# Nanobody variants against a DUF2282 protein

The target is a DUF2282 domain-containing protein from Pseudomonadota.

Target sequence: MKSFSAGAFAIIGCFLTMAASTQVNAGDCIKNQDGNVVCGKGQCATDQYGKVLCAKEGGGAMRDQHGDVKCGVGYCATDDLGQLKCSAKAGGGAATDSNGKVKCLGGCQNARQQLCEAAR

Starting nanobody, numbered sequentially like the target: QVQLAETGGGLVQPGGARTLSCAASESILPKSDVGWYRQAPGKPRELVAEIFIDGSTEYGDSLKGRFTISRDNAANTVNLQMNNLAPEDTALYYCNATYFLGDESPYYWGQGTQVTVSS

Predicted structure:
């Protein structure tokens, strides 16, 4: 049988390998106040009233010191005064250093309640 | 070194109004998320209002729509308009700016301005 070449199969294999390396961008799923599982495209958190709010894909969600959930484009950390700072890059990390200051991949932005979505 | 300065505090009667202004020693505010915070004696610090670099705003829940944050490009300030003030609004008010500078985002706090509401 001609037409079946190692080159053609290798090309198909490369396509399958690239397709197999496609990551599923998993959101987050948590149990709400009613015991039901709800999900979001990014991280989820529960506010002081038991309401679940979630970030968009690649975003972080955290409950602030007042019990409100705020979200970021990327993941978030809390500074030494309780303010939430988030990476400006989707999927980007944030961490609090030993001086209580937040450093973020691609710079920090303040967390916003407006970047949160209701869980589904 | 960037310094933030708050002005506009002082004594005000109940039901009165006051505008606080936040200015920076360098021209950073147009590229900053800027927030007004307050702390009353014996209470934790709370967010009053925040204006983001894209112009969107968020407010603390306890303010009942009485406060408005805005940028004043002509004066190079971020202002907090406070209306219908009550004794529970008595606090030290500070501004905060998170300045977006590429891969770094330094942030600054002012020393605060006292607002006292009495009858």
């Amino acid at each position: 049988m001609k037409s079946f070449s190692a080159g053609a199969f290798a090309i198909i294999g490369c396509f399958l390998t690239m397709a197999a390396s496609t990551q599923v961008n998993a959101g987050d799923c948590i149990k709400n106040q009613d015991g039901n599982v709800v999900c979001g495209k990014g991280q989820c958190a529960t506010d002081q009233y038991g309401k679940v709010l979630c970030a968009k894909e690649g975003g972080g969600a955290m409950r602030d010191q007042h019990g409100d959930v705020k979200c970021g484009v990327g993941y978030c950390a809390t500074d030494d005064l309780g303010q939430l700072k988030c990476s400006a890059k989707a999927g980007g990390g944030a961490a609090t250093d030993s001086n209580g200051k937040v450093k973020c991949l691609g710079g920090c932005q303040n967390a916003r309640q407006q970047l949160c979505e209701a869980a589904r | 070194q960037v310094q933030l300065a708050e002005t506009g505090g002082g004594l005000v009667q109940p039901g009165g109004a006051r505008t606080l202004s936040c200015a920076a020693s360098e021209s950073i505010l147009p590229k900053s998320d800027v927030g007004w915070y307050r702390q009353a004696p014996g209470k934790p610090r709370e967010l009053v209002a925040e204006i983001f670099i894209d112009g969107s705003t968020e407010y603390g829940d306890s303010l009942k729509g009485r406060f408005t944050i805005s940028r004043d490009n002509a004066a190079n300030t971020v202002n907090l308009q406070m209306n219908n003030l009550a004794p529970e609004d008595t606090a030290l008010y500070y501004c905060n700016a998170t300045y977006f500078l590429g891969d770094e985002s330094p942030y600054y706090w002012g020393q605060g301005t006292q607002v006292t509401v009495s009858s």

All structures and changes in binding described here are computed predictions, not measurements.

## CDR3, CDR2 and the target's 101–112 stretch

Ser105→Asn, in the nanobody's CDR3, ranks far worse than the starting design. The serine rests against target Cys108 and hydrogen-bonds to its backbone, whereas the variant has no reliable predicted pose. Asparagine is also polar, but its larger amide may not fit where a hydroxyl does.

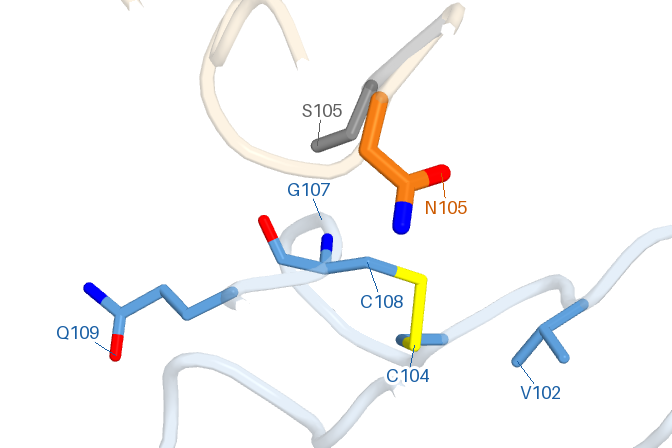
Ser105→Asn laid onto the earlier pose, with the old side chain gray, the new one orange and target residues, including Val102 and Cys108, blue. Only one of the repeated predictions is pictured each time, with dashes for its possible hydrogen bonds; some don't hold up in repeat predictions, and the text doesn't count them.

Glu50→Thr, in CDR2, gives a poorer predicted binder. Glutamate hydrogen-bonds to target Asn110, while threonine, probably too short to reach, makes no lasting contact. The nanobody's Asp33 shifts its bond from that asparagine's backbone to its side chain, and bonds to target Gln83 and Lys85 disappear.

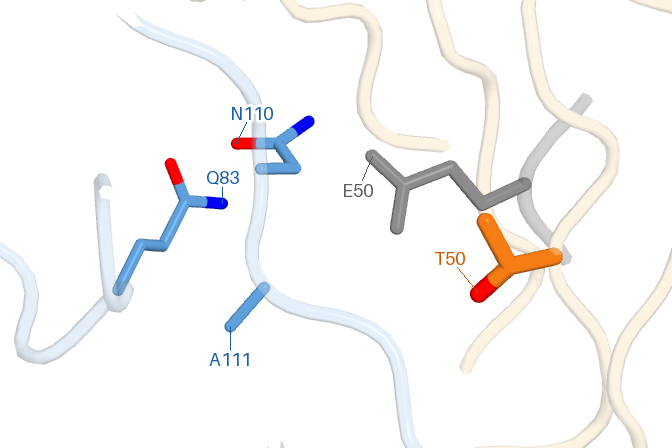
Glu50→Thr, with target Gln83, Asn110 and Ala111.

Ile53→Leu in CDR2, with Phe100→Trp and Asp103→Asn in CDR3, ranks far worse. Of the original residues, only Phe100 makes substantial contact, lying against target Cys108 and Gln109. Tryptophan might crowd that spot, but the variant cannot be placed with confidence, and no change can be singled out.

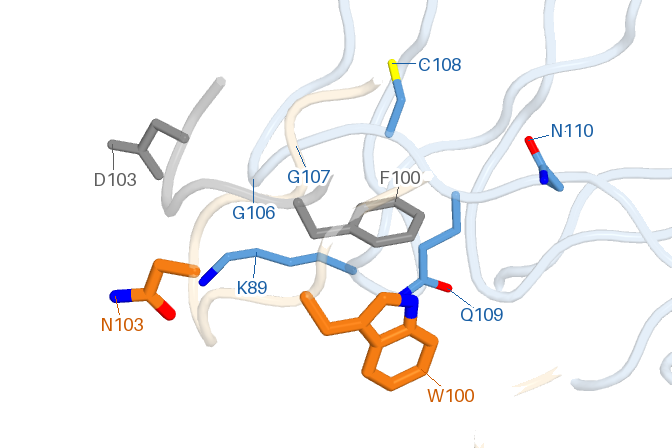
Phe100→Trp and Asp103→Asn, with target Gly106, Gly107, Cys108 and Gln109.

Pairing Asp103→Leu with Tyr107→Lys in CDR3 yields a much poorer predicted binder, with no dependable pose. Tyr107 lies along target Lys85 and Lys101 and hydrogen-bonds to the backbone of target Val102. A positive charge near those lysines could be repelled, though losing the lightly engaged aspartate may also matter.

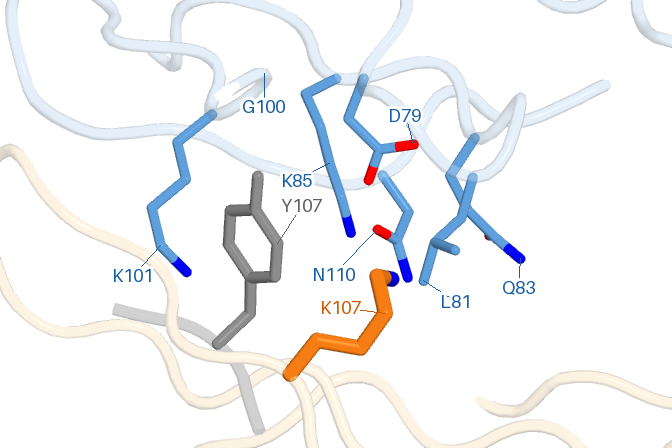
Tyr107→Lys, with target Asp79, Lys85 and Lys101.

With Ile53→Leu and Asp54→Ser in CDR2, the nanobody ranks far worse. Ile53 has no consistent contact, but Asp54 forms a salt bridge with target Arg112, which neutral serine cannot reproduce. That is a plausible cause, although the pose is uncertain and the leucine's effect cannot be separated.

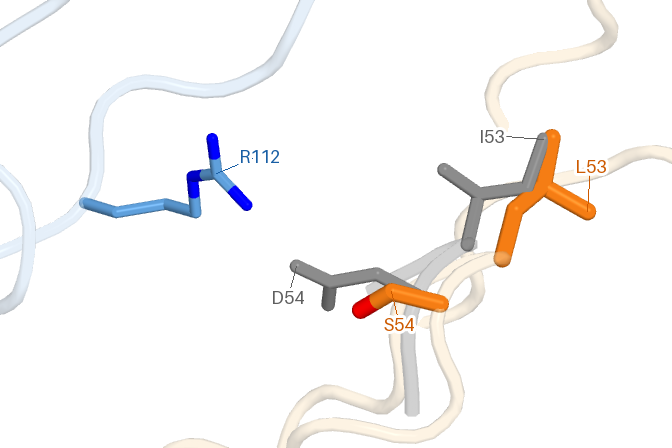
Asp54→Ser and Ile53→Leu, with target Arg112.

## Around target Asn110 and Gln114

Asp33→Ser, in CDR1, ranks worse. Aspartate sits against target Asn110 and hydrogen-bonds to its backbone, while serine only grazes it. The nanobody's Glu58 also loses a bond to target Gln114. The carboxylate's reach and its ability to accept hydrogen bonds seem to suit this site.

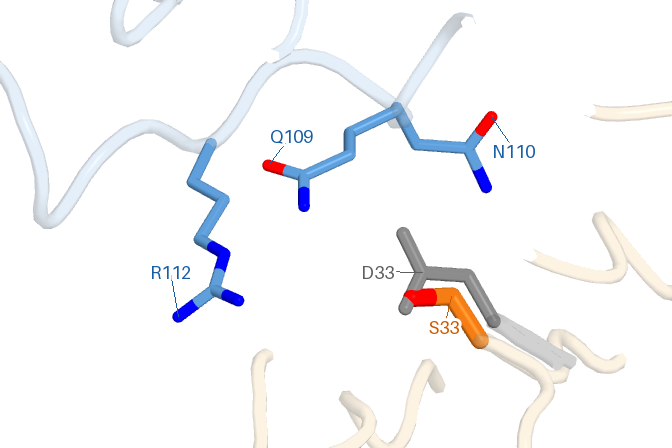
Asp33→Ser, with target Gln109, Asn110 and Arg112.

Combining Glu58→Leu in CDR2 with Phe100→Gln and Tyr107→Gln in CDR3 makes a far poorer predicted binder. Glu58 lies along target Arg112, Gln113 and Gln114 and hydrogen-bonds to both glutamines, which leucine's side chain cannot do. The CDR3 aromatic rings go too, and without a credible pose these losses cannot be weighed separately.

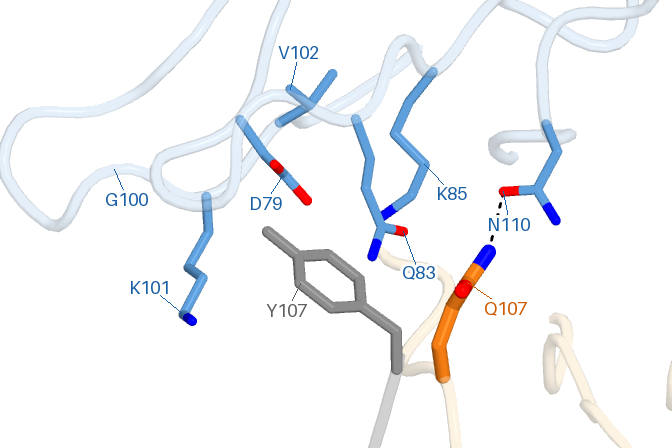
Tyr107→Gln, with target Lys85, Lys101 and Val102.

Glu50→Pro together with Phe52→Trp, both in CDR2, ranks far worse, and the binding arrangement is unresolved. The original residues hydrogen-bond to target Asn110 and lean against target Arg112, respectively. Proline lacks the carboxylate and may distort the strand, while tryptophan needs more room.

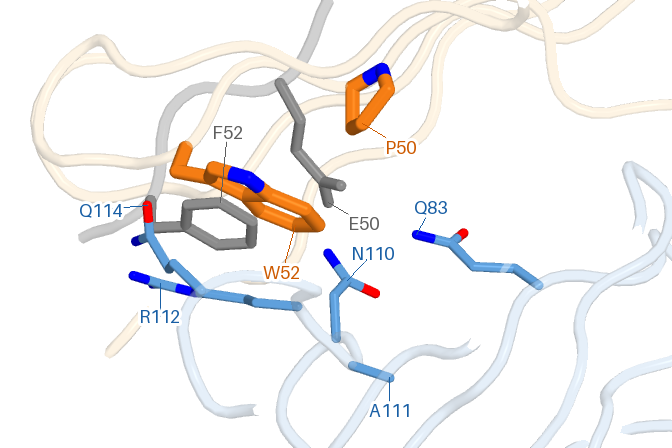
Phe52→Trp and Glu50→Pro, with target Asn110, Ala111 and Arg112.

## CDR3 and the target's lysines

Pro30→Ser in CDR1, with Thr98→Ser and Tyr107→Thr in CDR3, ranks better. Position 30 has no stable contact before or after. Ser98 keeps the hydrogen bond to target Asn110 but touches target Lys85 without bonding to it. Thr107 trades tyrosine's contacts for hydrogen bonds to target Asp79 and Lys85 and close contact with target Leu81 and Gln83.

The surrounding loop adjusts: the nanobody's Ser105 now bonds to target Lys85 instead of Cys108, and its Asp103 pairs backbone to backbone with target Cys104. Smaller side chains may let CDR3 settle differently, but the credit belongs to the set. All three changes enter the working design.

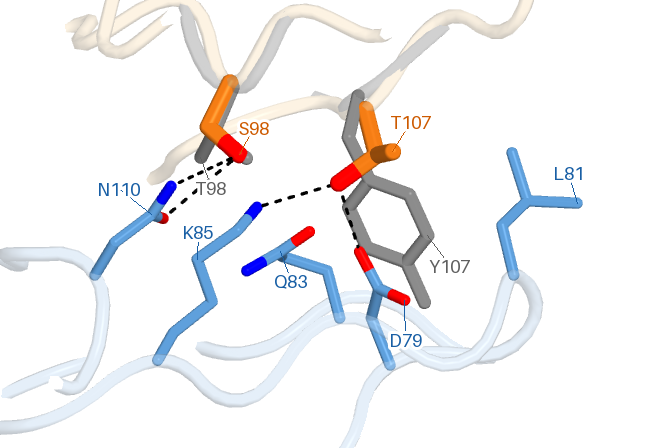
Tyr107→Thr and Thr98→Ser, with the old binder laid onto the new pose beside target Asp79, Leu81, Gln83, Lys85 and Asn110.

Phe100→Leu, Gly102→Tyr and Asp103→Phe, all in CDR3, rank far worse than the new working design. Leu100 only brushes target Cys108 and Gln109, where phenylalanine sat firmly. Tyr102 gains a backbone bond to target Gly107, and Phe103 keeps the one to target Cys104. These modest shifts do not readily explain so large a drop.

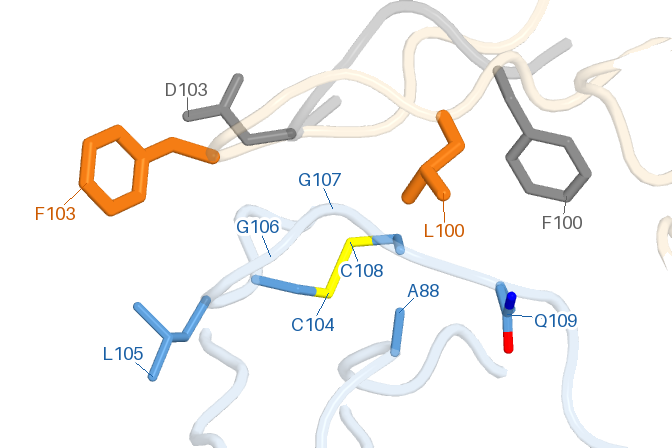
Asp103→Phe and Phe100→Leu, with target Cys104, Gly107, Cys108 and Gln109.

Thr107→Phe alone produces a far poorer predicted binder, with no trustworthy pose. Phenylalanine cannot make threonine's side-chain hydrogen bonds to target Asp79 and Lys85. Tyrosine is accommodated here in the starting design, so the trouble may be the missing hydroxyl, or a ring that no longer suits the rearranged loop.

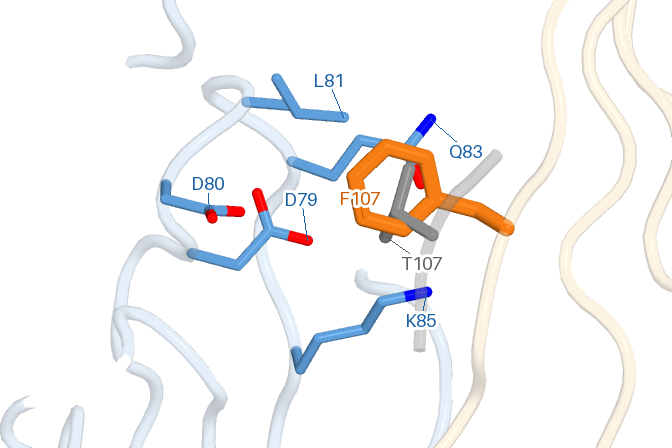
Thr107→Phe, with target Asp79, Leu81, Gln83 and Lys85.

Pro106→Glu, next door in CDR3, ranks better. Proline makes only slight contact with target Lys85. Glutamate hydrogen-bonds to that lysine through its backbone and lies against target Lys101, forming a salt bridge. The nanobody's Ser105 also gains a bond to the backbone of target Val102, while losing its own backbone bond to target Lys85. Negative charge plausibly suits this lysine-rich patch, and Glu106 joins the working design.

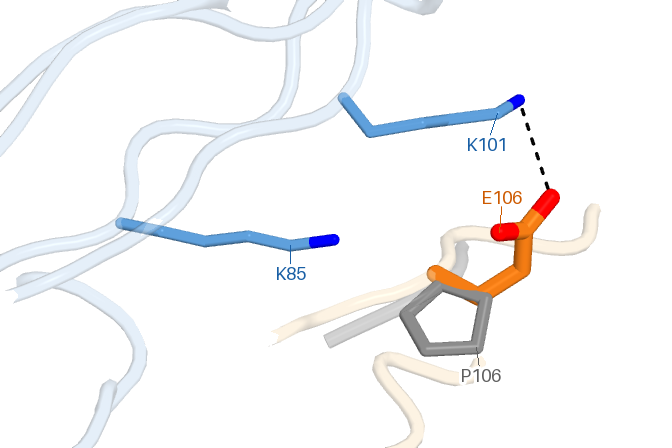
Pro106→Glu, with target Lys85 and Lys101.

## The CDR2 and CDR3 sides of the interface

On its own, Glu58→Leu ranks far worse than the working design. Leucine still touches target Gln114, but the hydrogen bonds to target Gln113 and Gln114 vanish, along with the contact with target Arg112. This polar stretch appears to need a side chain that accepts hydrogen bonds, which similar bulk cannot replace.

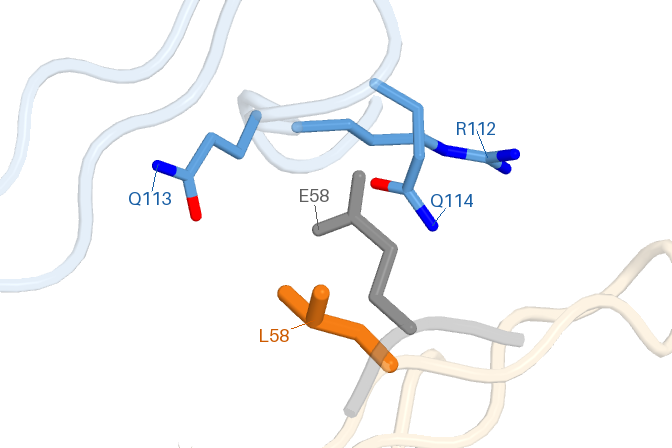
Glu58→Leu, with target Arg112, Gln113 and Gln114.

Ser56→Ile in CDR2, with Ser105→Arg and Thr107→Tyr in CDR3, is a much poorer predicted binder whose placement is uncertain. Each change enlarges a small hydrogen-bonding residue: Ser56 bonds to target Arg112, Ser105 to target Lys85 and Val102, and Thr107 to target Asp79 and Lys85. Crowding could contribute, as could arginine's charge near the lysine.

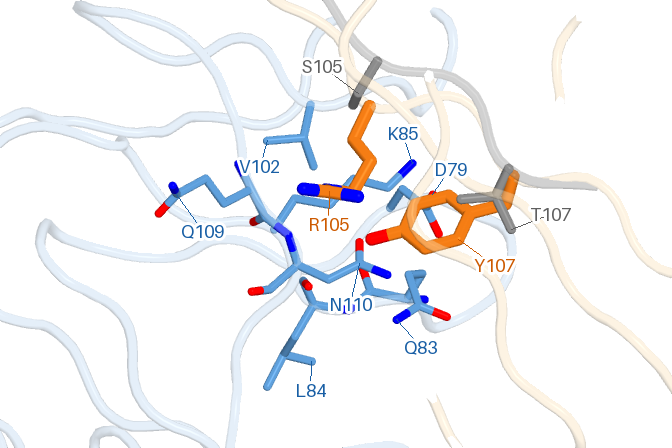
Ser105→Arg and Thr107→Tyr laid onto the earlier pose, with target Asp79, Lys85 and Val102.

Asp33→Leu, Phe52→Asp and Ser105→Val, one in each CDR, rank far worse and yield no convincing pose. Leucine and valine lack the polar groups that bond to target Asn110 and to target Lys85 and Val102, respectively. Aspartate could attract target Arg112 but offers no ring to lie against it. Their separate effects are unknown.

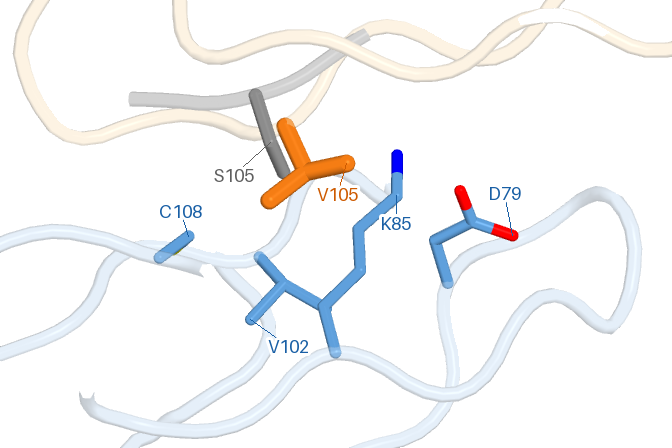
Ser105→Val laid onto the earlier pose, with target Lys85, Val102 and Cys108.

For Asp33→Thr with Ser56→Phe, the ranking is far worse. Thr33 still touches target Asn110 but loses the bond to its backbone. Phe56 rests against target Arg112 and Gln114 in place of serine's hydrogen bond, and the nanobody's Glu58 loses a bond to that glutamine. A new salt bridge between the nanobody's Glu50 and target Lys70 apparently does not compensate.

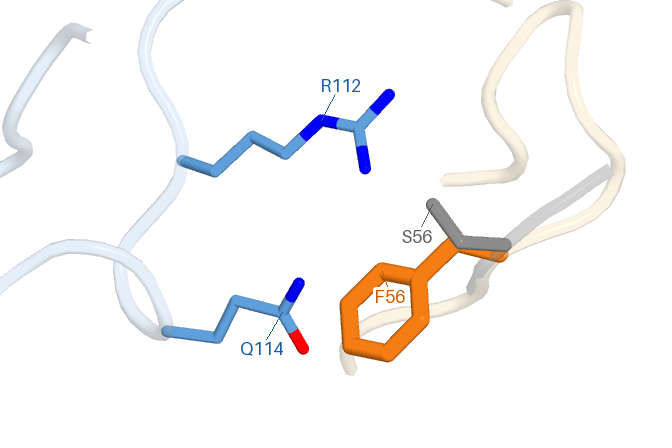
Ser56→Phe, with target Arg112 and Gln114.

## Beside target Asn110 and Arg112

Ser98→Arg, in CDR3, makes a far poorer predicted binder. Arginine keeps a hydrogen bond to target Asn110 and presses against it and target Gln83. However, the nanobody's Glu50 loses its bond to that asparagine, Asp33 shifts from its backbone to its side chain, and Asp103 loses its backbone pairing with target Cys104. The long, charged side chain probably disturbs neighbors that serine and threonine leave in place.

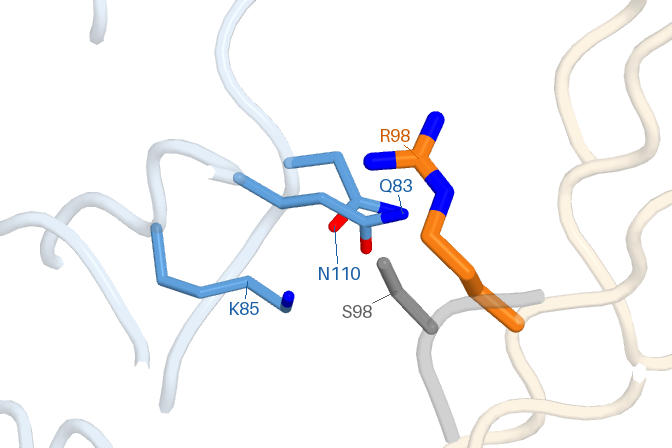
Ser98→Arg, with target Gln83, Lys85 and Asn110.

Phe100→Gln with Glu104→Asp, both in CDR3, ranks better. Glutamine stays against target Cys108, gives up phenylalanine's contacts with target Lys85 and Gln109, and adds a hydrogen bond to target Asn110. The shorter Asp104 keeps the salt bridge to target Lys103. The nanobody's Phe52 now also touches target Asn110, while its Ser105 and Glu106 each lose a hydrogen bond.

Gln100's new bond may help, but neither change is tested alone. Its earlier poor showing came alongside Glu58→Leu, which is costly by itself. Both changes are carried into the working design.

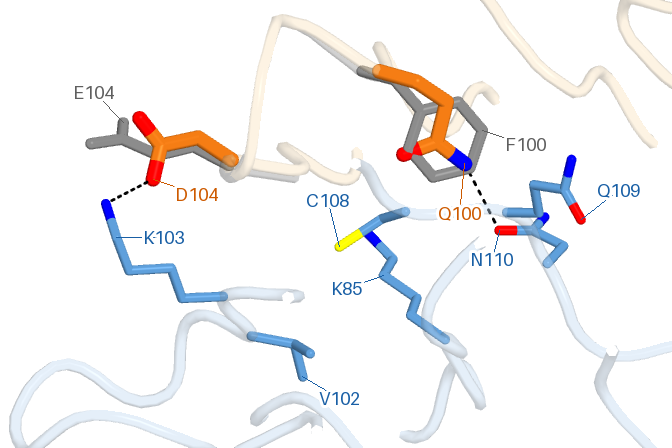
Phe100→Gln and Glu104→Asp, with target Lys103, Cys108, Gln109 and Asn110.

Ser56→Gly ranks about the same as the working design, which keeps serine. Glycine loses the hydrogen bond to target Arg112 and hardly meets it, so that bond seems dispensable. If position 56 contributes to the poor results of the isoleucine and phenylalanine variants, bulk is the likelier reason.

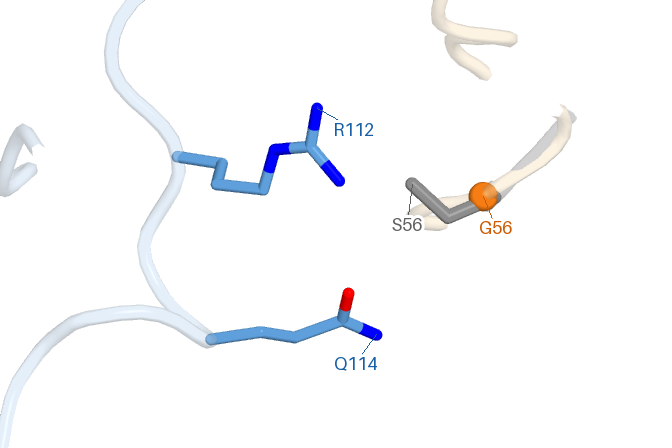
Ser56→Gly, with target Arg112 and Gln114.

## The whole interface

The best design overall carries Pro30→Ser, Thr98→Ser, Phe100→Gln, Glu104→Asp, Pro106→Glu and Tyr107→Thr. It ranks far better than the start, and its interface is predicted with confidence.

Final nanobody: QVQLAETGGGLVQPGGARTLSCAASESILSKSDVGWYRQAPGKPRELVAEIFIDGSTEYGDSLKGRFTISRDNAANTVNLQMNNLAPEDTALYYCNASYQLGDDSETYWGQGTQVTVSS

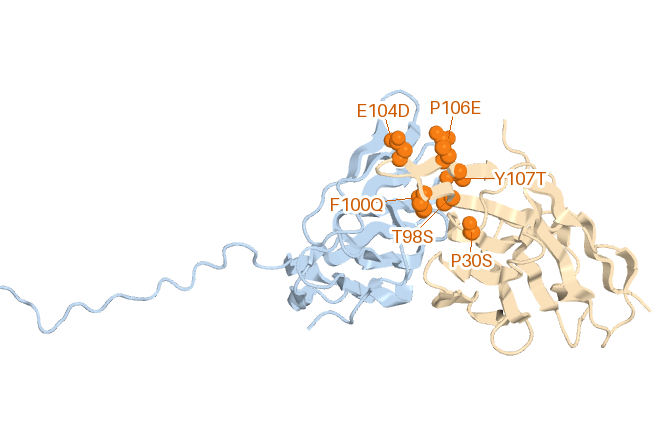
The final complex, with the target pale blue, the nanobody pale orange and side chains that differ from the start as orange spheres.

The predictions favor a polar, acidic binding surface. Target Asn110 is a hub, hydrogen-bonded by the nanobody's Asp33, Glu50, Ser98 and Gln100. Shortening either acid is unfavorable, and position 98 appears to need a small side chain. Along target Arg112 to Gln114, the favored design keeps Phe52 for ring contact, Asp54 for a salt bridge and, most clearly, Glu58 for hydrogen bonds. Position 56 can be serine or glycine.

In CDR3, the predictions favor acids at 104 and 106, facing target Lys103 and Lys101, and small hydroxyl side chains at 105 and 107, serving target Lys85 and Asp79. They argue against enlarging those small residues, bringing positive charge near the target's lysines, or trading hydrogen-bonding side chains for hydrophobic bulk.